# A helical minibinder against a bacterial SnoaL-like domain-containing protein

Target, a bacterial SnoaL-like domain-containing protein: MSAAANKALVLAFYQQAFNDGRPEQAAVHLGTTYTQHNPGAPDGAEGFIGYVHWLRGQFPELHLDIKRAIAEDDLVVTHSNLHLKPGDLGMAVADLWRVADDKIVEHWDVVQEVPEKSSNDNTMF

Starting binder, 64 residues: SSKSIAELERELEQAYRDISRAFERLMAVSKRDRRRYARALREFKRRVRRYVAVLSELDEARAQ

Folding the sequences together gives this model.
């Protein structure tokens, strides 16, 4: 599958799980294995489904705003603002996704709270 | 199962809350405590499977 197709898959997957609140439907796009490197979530489709539902239970109005994505070879990077509550400054999220055989099989991320104060006039996005 | 849509909706809500409780218990266990972590992980996954099963059943009932 092309890098462009991998990017489209990841974007649709991420939107479906987080914004549509359908992680179990999104999980059809996960491979037989799904290796999670975020220490806050377990491996596998069940780990993903449960984690998303827990997070949405804590923050029922959460909204993922994917700002940009790039893809090369089998990797997709997403750069996003995850709003936990309407109107909050959000969480800056950089995600790395690996795609194999038209399935998402591995995930890493870095997450930073968007601070209220900044040394410049720009957002983190 | 001959459960009504209303019964399935109630079961789904309970299954959803059970995921959250099981996940919180899992987060409270150190990975270094391998037996306790393995038990908590198995329970969490069981609760996720239950939720998915009830959701599938509810979707089928609504399609009737």
């Amino acid at each position: 599958m092309s890098a462009a197709a991998n990017k489209a898959l990841v974007l649709a997957f991420y939107q479906q799980a987080f914004n549509d609140g359908r992680p179990e439907q999104a999980a059809v796009h996960l491979g037989t294995t799904y290796t999670q490197h975020n220490p806050g979530a377990p491996d596998g489709a069940e780990g993903f489904i449960g984690y998303v539902h827990w997070l949405r239970g804590q923050f029922p109005e959460l909204h993922l705003d994917i700002k940009r994505a790039i893809a090369e070879d089998d990797l997709v990077v997403t750069h996003s603002n995850l709003h936990l509550k309407p109107g909050d400054l959000g969480m800056a999220v950089a995600d790395l996704w690996r795609v194999a055989d038209d399935k998402i099989v591995e995930h890493w991320d870095v997450v930073q709270e968007v601070p209220e104060k900044s040394s410049n006039d720009n957002t983190m996005f | 199962s001959s459960k009504s849509i209303a019964e399935l909706e109630r079961e789904l809500e309970q299954a959803y809350r059970d995921i959250s409780r099981a996940f919180e218990r899992l987060m409270a266990v150190s990975k270094r405590d391998r037996r306790r972590y393995a038990r908590a992980l198995r329970e969490f996954k069981r609760r996720v499977r239950r939720y998915v099963a009830v959701l599938s059943e509810l979707d089928e009932a609504r399609a009737q």

The site centres on a helical stretch of the target that presents E46, G47, I49, G50, Y51, H53, W54, G57 and Q58. Target loop residues G40, P42 and D43 adjoin it, and R22 and E24 form another edge. The binder meets this surface with two helices: helix 1 lies mainly against target residues 50 to 57, while helix 2 runs from target P42 past E46 to E24.

All structures and effects described here are predictions, and none rests on a binding measurement. Each round mutates the best design so far, called the reference, and is compared with it.

## Helix 2 near the target's glycines, helix 1 near W54, and outlying positions

Round 1 tests R47K on helix 2, where the arginine has no lasting contact with the target. Predicted binding is essentially unchanged, and the starting design remains the reference. The lysine also stays clear of the target, so this exchange of one positive side chain for another probably leaves the interface alone.

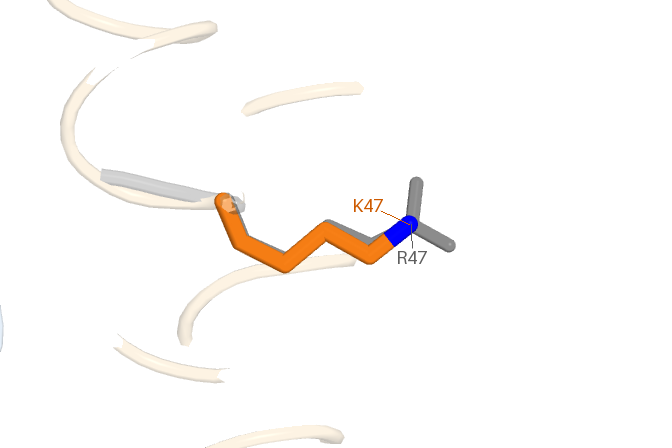
R47K, with the old side chain in gray and the new one in orange; target residues are blue in close-ups, but none is near enough to appear here. These views use one predicted model apiece and draw its polar contacts as dashes; a bond that most other predictions lack is treated as absent in the text.

Round 2 makes F44I, replacing a helix 2 phenylalanine that rests against target P42, G47 and G50. Predicted affinity falls sharply, and the mutation is dropped. The variant cannot be placed reliably on the target. Glycines have no side chain and leave a flat patch of exposed backbone, which a broad ring probably covers better than a shorter, branched isoleucine.

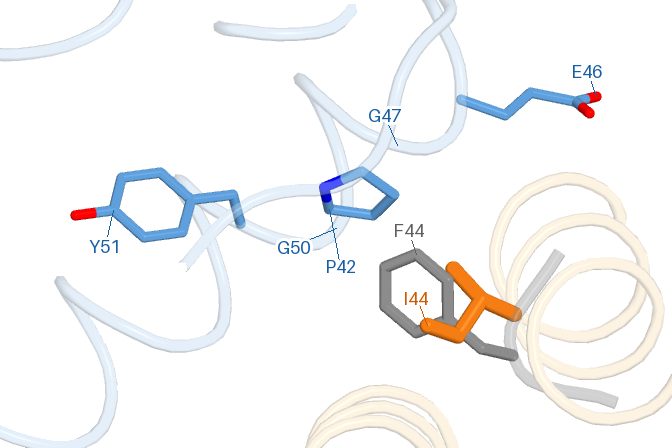
Binder F44I with target P42, E46, G47, G50 and Y51.

Round 3 combines R17A+E24D on helix 1. Binder R17 has no regular partner on the target, while binder E24 hydrogen-bonds to target W54. The pair ranks worse and is not kept. A17 makes no contact and D24 retains the hydrogen bond, but binder F44 loses its contact with target G47. This round alone cannot assign the cost to either mutation.

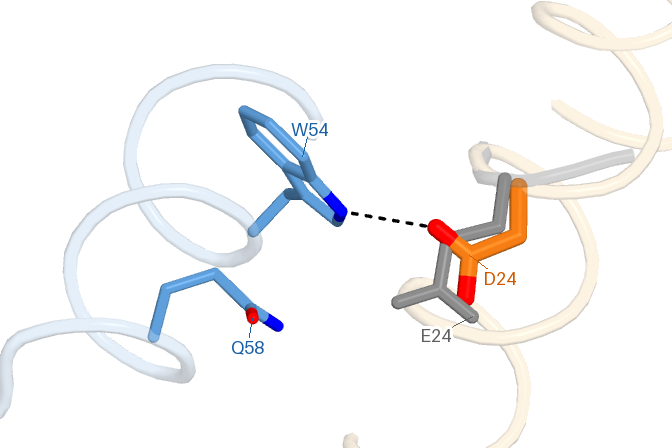
Binder E24D beside target W54 and Q58.

In round 4, K31Q+F44I changes a loop lysine that does not engage the target, along with the ring covering target P42, G47 and G50. Predicted binding is greatly reduced, so the reference stays. Again no dependable binding mode emerges. F44I alone does the same in round 2 and is enough to account for this result.

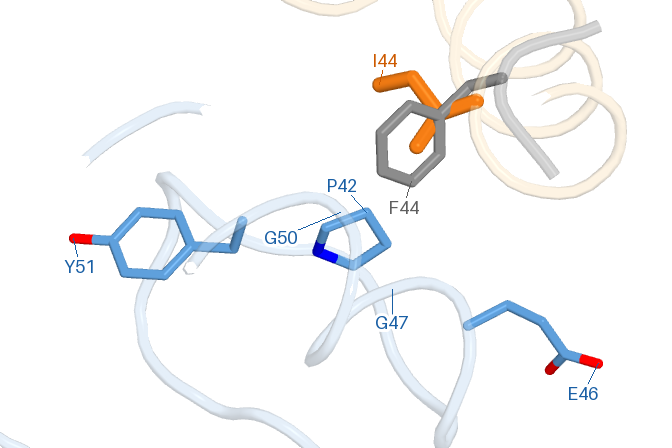
The F44I site on the binder, facing target P42, E46, G47, G50 and Y51.

Round 5 introduces S2G near the binder's N-terminus, where the serine lies outside the interface. The predicted effect is neutral, and the mutation is not carried forward. Glycine makes no contact either, and any flexibility it adds seems to matter little here.

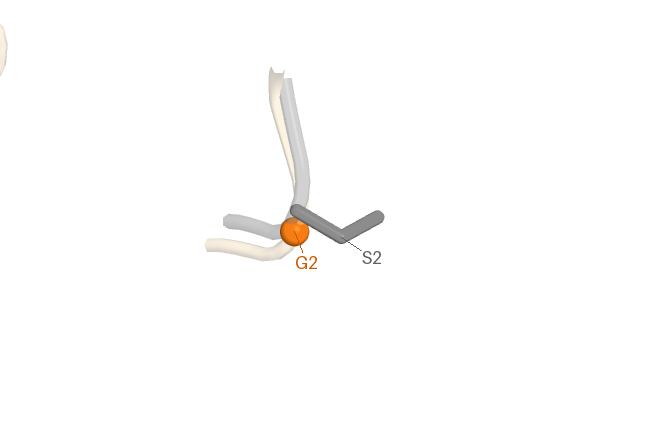
Binder S2G, with no target residue close enough to draw.

Round 6 takes E24D alone, shortening the binder glutamate that hydrogen-bonds to target W54. Predicted affinity decreases, and glutamate stays. This mutation could therefore explain round 3 without R17A. Aspartate still forms the bond, so the contacts do not reveal the cause; its shorter reach may impose a less comfortable geometry.

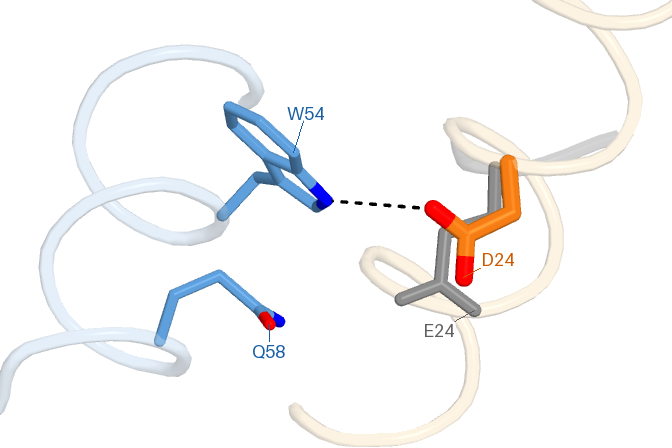
Target W54 and Q58 next to the binder's E24D mutation.

## Helix 2 along the target's P42 loop and adjoining helix

Round 7 applies L41F+R47K. Binder L41 lies against target P42, and binder R47 has no persistent contact. Predicted binding is improved, and both mutations enter the new reference. F41 now lies against target D43, while K47 remains free. Because R47K alone is neutral in round 1, L41F is the likely source of the gain, perhaps because the larger ring reaches further along the loop.

Helix 1 adjusts too. Binder Y16 trades its hydrogen bonds to the backbone of target H53 and G57 for bonds to the W54 backbone and to Q58, and it settles against W54. Binder I19 loses its packing with target G50.

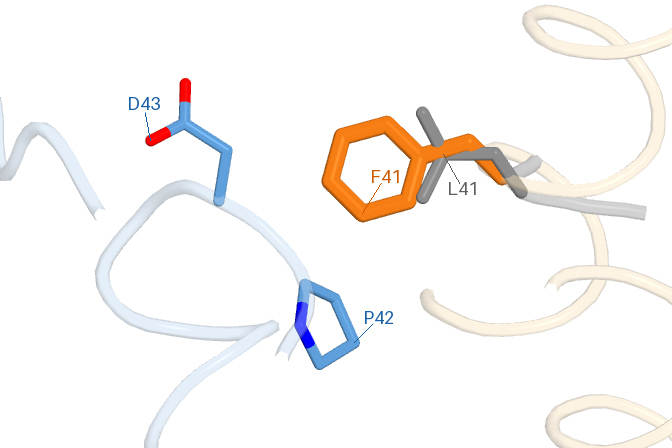
Binder L41F with target P42 and D43.

Round 8 tests K45Y, at a binder lysine that lies alongside target E46. The variant ranks far worse and is discarded. Its position on the target is too uncertain to read contacts from. A flexible, positive side chain plausibly suits this acidic neighbour, whereas tyrosine removes the charge and adds a rigid ring.

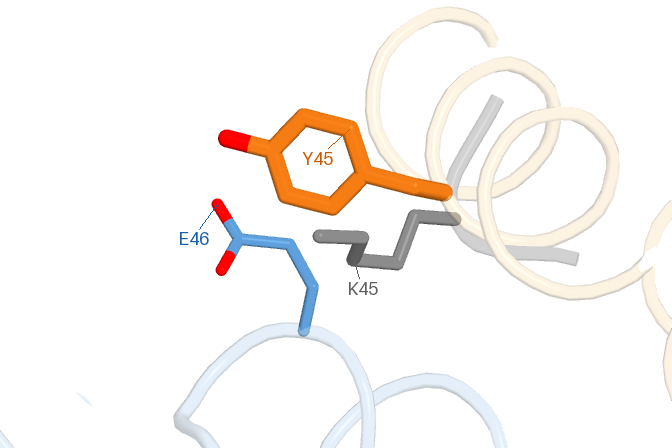
Binder K45Y beside target E46.

Round 9 brings in two small polar residues through F41N+V48S. In the reference, binder F41 contacts target D43, and V48 sits on target I49 and G50. The predicted effect is strongly negative, and neither mutation is kept. No clear bound arrangement is found. Loss of nonpolar surface along helix 2 is a reasonable explanation, though each mutation's share is unknown.

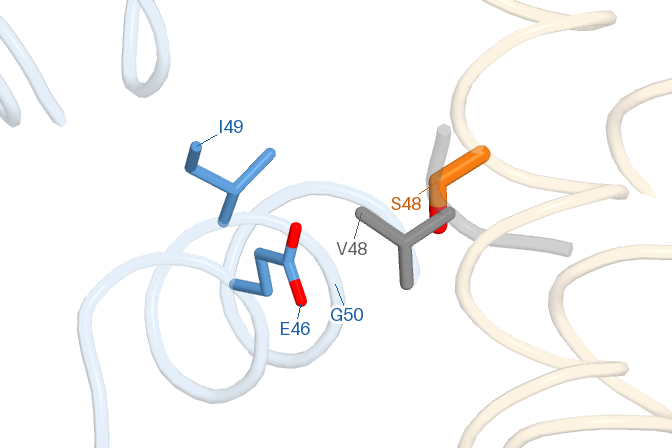
Binder V48S with target E46, I49 and G50.

Round 10 replaces two binder valines with V48H+V52R. V48 touches target I49 and G50, and V52 touches target E24. Predicted affinity decreases steeply, so both valines stay. In the variant the binder shifts: H48 keeps contact with I49, leaves G50, and both touches and hydrogen-bonds to target E24, which R52 only grazes.

On helix 1, Y16 loses its hold on target W54 and Q58 and bonds to H53 instead, while binder I19 meets H53 and binder S20 meets W54. The larger side chains probably do not fit where the valines do, and the new contacts apparently fail to make up for the displacement.

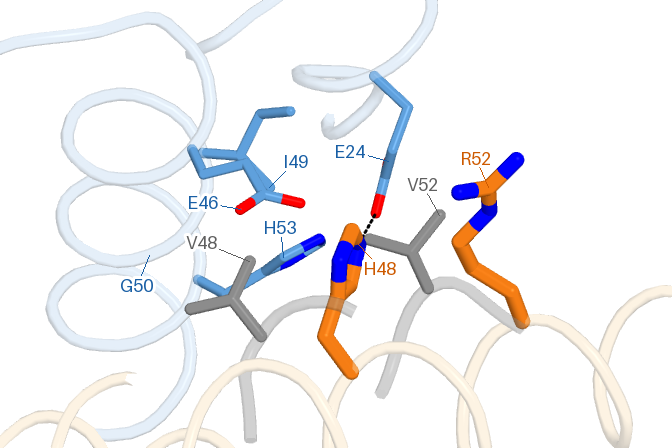
Binder V48H+V52R with target E24, E46, I49, G50 and H53.

## The binder's exposed surface and the edges of the site

Round 11 makes R17E+S56R, one mutation on each helix, at positions with no steady hold on the target. Predicted affinity rises, and this variant becomes the reference. Neither E17 nor R56 gains a lasting contact, so direct interactions do not explain the gain. Longer-range electrostatics or helix stability may contribute, and neither mutation can be credited separately.

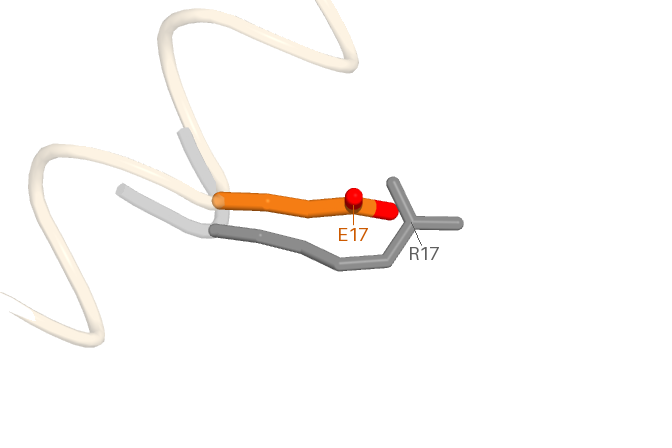
Binder R17E, with no target residue within drawing distance.

Round 12 trims a helix 1 arginine that does not engage the target, through R25A. Predicted binding is about the same, and the reference keeps R25. Alanine is likewise out of contact, suggesting that the interface depends little on this side chain or its charge.

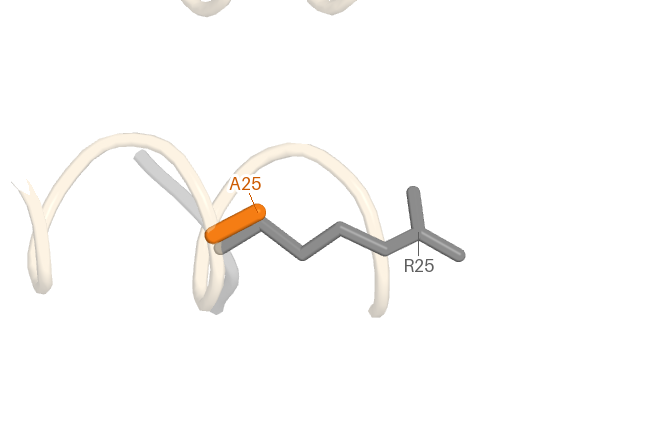
The binder's R25A mutation, without any target residue near enough to show.

Round 13 pairs F41N+D59S. Binder F41 now rests on target P42 and D43, while binder D59 forms a salt bridge with target R22 and sits near the like charge of target E24. Predicted binding is much reduced, and the pair is set aside. N41 only brushes P42, and S59 has no stable partner. Binder Y16 moves toward target H53, losing its W54 contacts and its bond to the Q58 backbone, and binder I19 returns to target G50.

This partly reverses the rearrangement of round 7, hinting that the ring at 41 helps position helix 1. However, the salt bridge disappears at the same time, and either loss could matter.

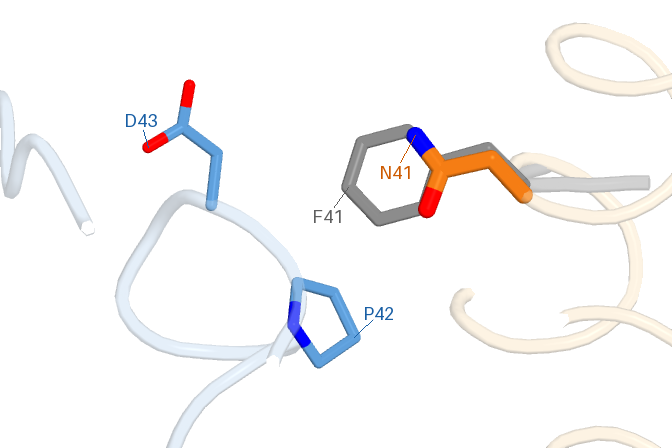
Binder F41N next to target P42 and D43.

## Both helices over target I49 to Q58

Round 14 tests S20D, at a helix 1 serine in light contact with target W54 and Q58. The design ranks much worse, and serine is retained. D20 presses against W54, while binder Y16 loses its contacts with target W54 and G57 and moves onto H53. Binder F44 and V48 both pick up target E46. A larger, charged group beside the tryptophan probably displaces Y16 and is costly to shield from water.

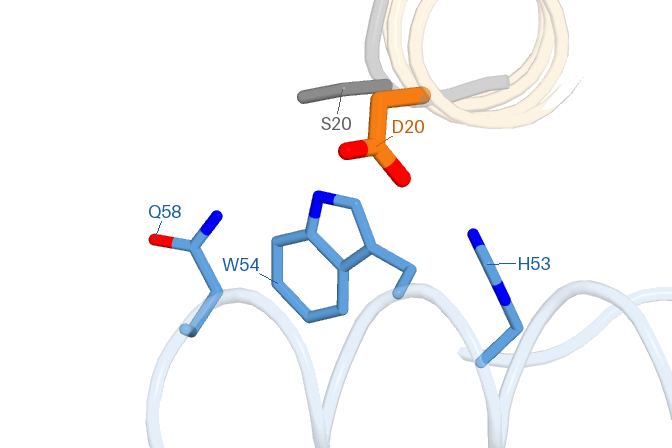
Binder S20D with target H53, W54 and Q58.

Round 15 uses V48R to change only the binder valine seated on target I49 and G50. Predicted affinity falls a long way, and the mutation is rejected. The binder has no well-defined placement. Although target E24 and E46 are nearby, arginine is probably too long and polar for this close-packed spot. A preference for a compact nonpolar residue also fits the serine and histidine variants, though each of those carries a second mutation.

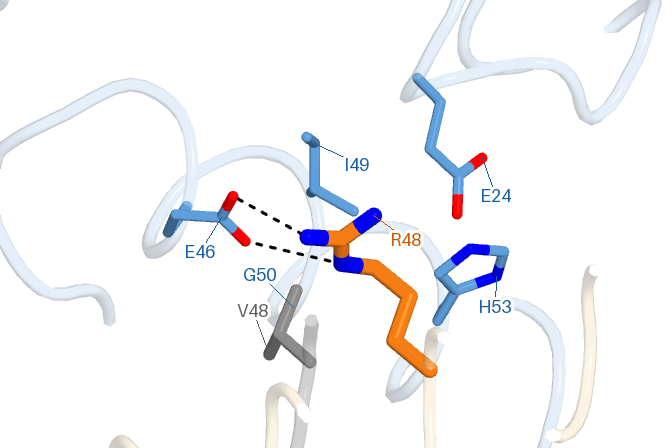
Binder V48R among target E24, E46, I49, G50 and H53.

Round 16 changes two helix 1 aromatics with Y16P+F23N. Binder Y16 lies against target W54 and G57 and hydrogen-bonds to the W54 backbone and to both the backbone and side chain of Q58. Binder F23 nestles against target P42, Y51 and W54. The predicted effect is large and negative, leaving the reference in place. No trustworthy model of the complex results. Both rings are gone and proline may also distort the helix, but these possible causes cannot be separated.

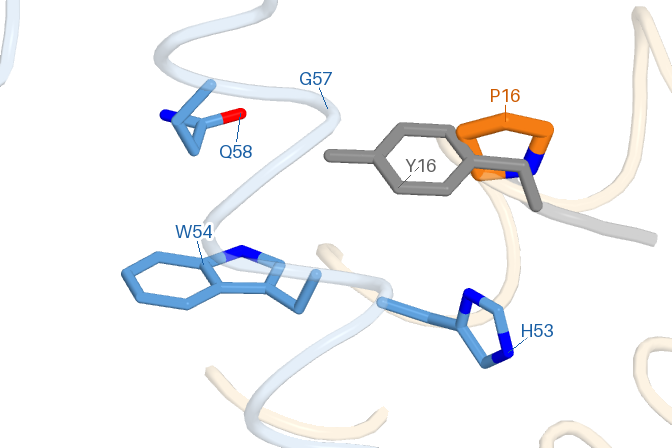
Binder Y16P, laid onto the earlier design's pose, with target H53, W54, G57 and Q58.

Round 17 makes I19L, at a helix 1 isoleucine that only skims target G50 and W54. Predicted affinity increases, and the mutation joins the reference. L19 lightly touches the same residues and also target H53. Such faint contacts explain little; leucine's different branching may fit more easily, or its greater preference for helices may steady helix 1.

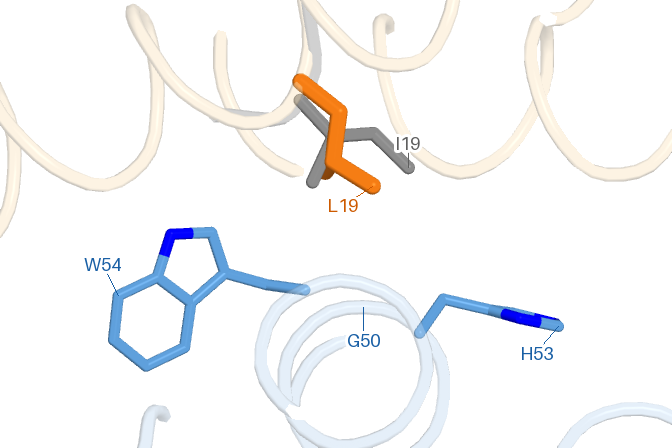
Binder I19L with target G50, H53 and W54.

## The interface as a whole

The best design comes from round 17 and carries R17E+I19L+L41F+R47K+S56R. It ranks far better than the start, and its interface is predicted with confidence.

Final binder: SSKSIAELERELEQAYEDLSRAFERLMAVSKRDRRRYARAFREFKRKVRRYVAVLRELDEARAQ

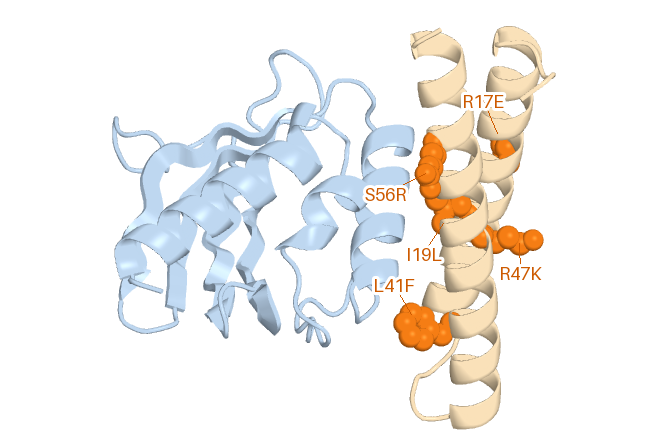
The final complex, with the target in pale blue, the binder in pale orange and side chains that differ from the start as orange spheres.

On helix 1, the predictions favor aromatic residues around target W54. Binder Y16 combines ring packing with hydrogen bonds to target W54 and Q58, and F23 covers target P42, Y51 and W54, although the two are only tested together. Between them, the preferred residues are leucine at 19 and a small, neutral serine at 20, which hydrogen-bonds to W54 in the final model. Binder L26 adds a contact with target P42. Glutamate is favored over aspartate at binder position 24, even though it is not among the final contacts.

On helix 2, the predictions favor phenylalanine at 44 over target P42 and G50, and a compact nonpolar valine at 48 over target I49 and G50. Phenylalanine also appears preferable at 41, although it has no steady contact in the final model. Positive K45 and R49 complement target E46. Further along, binder Y51 meets target H53, V52 meets target E24, and L55 and D59 engage target R22, the latter through a salt bridge; none of these four is tested alone.

The predictions argue against shrinking the aromatic residues, placing polar or bulky groups at binder position 48, and introducing tyrosine at 45 or aspartate at 20. Changes outside the interface are often neutral, but R17E+S56R shows that they can improve predicted binding. Overall, the favored binder lays rings and compact nonpolar side chains over the target's glycines, P42 and W54, with complementary charges toward E46 and R22 at the rim.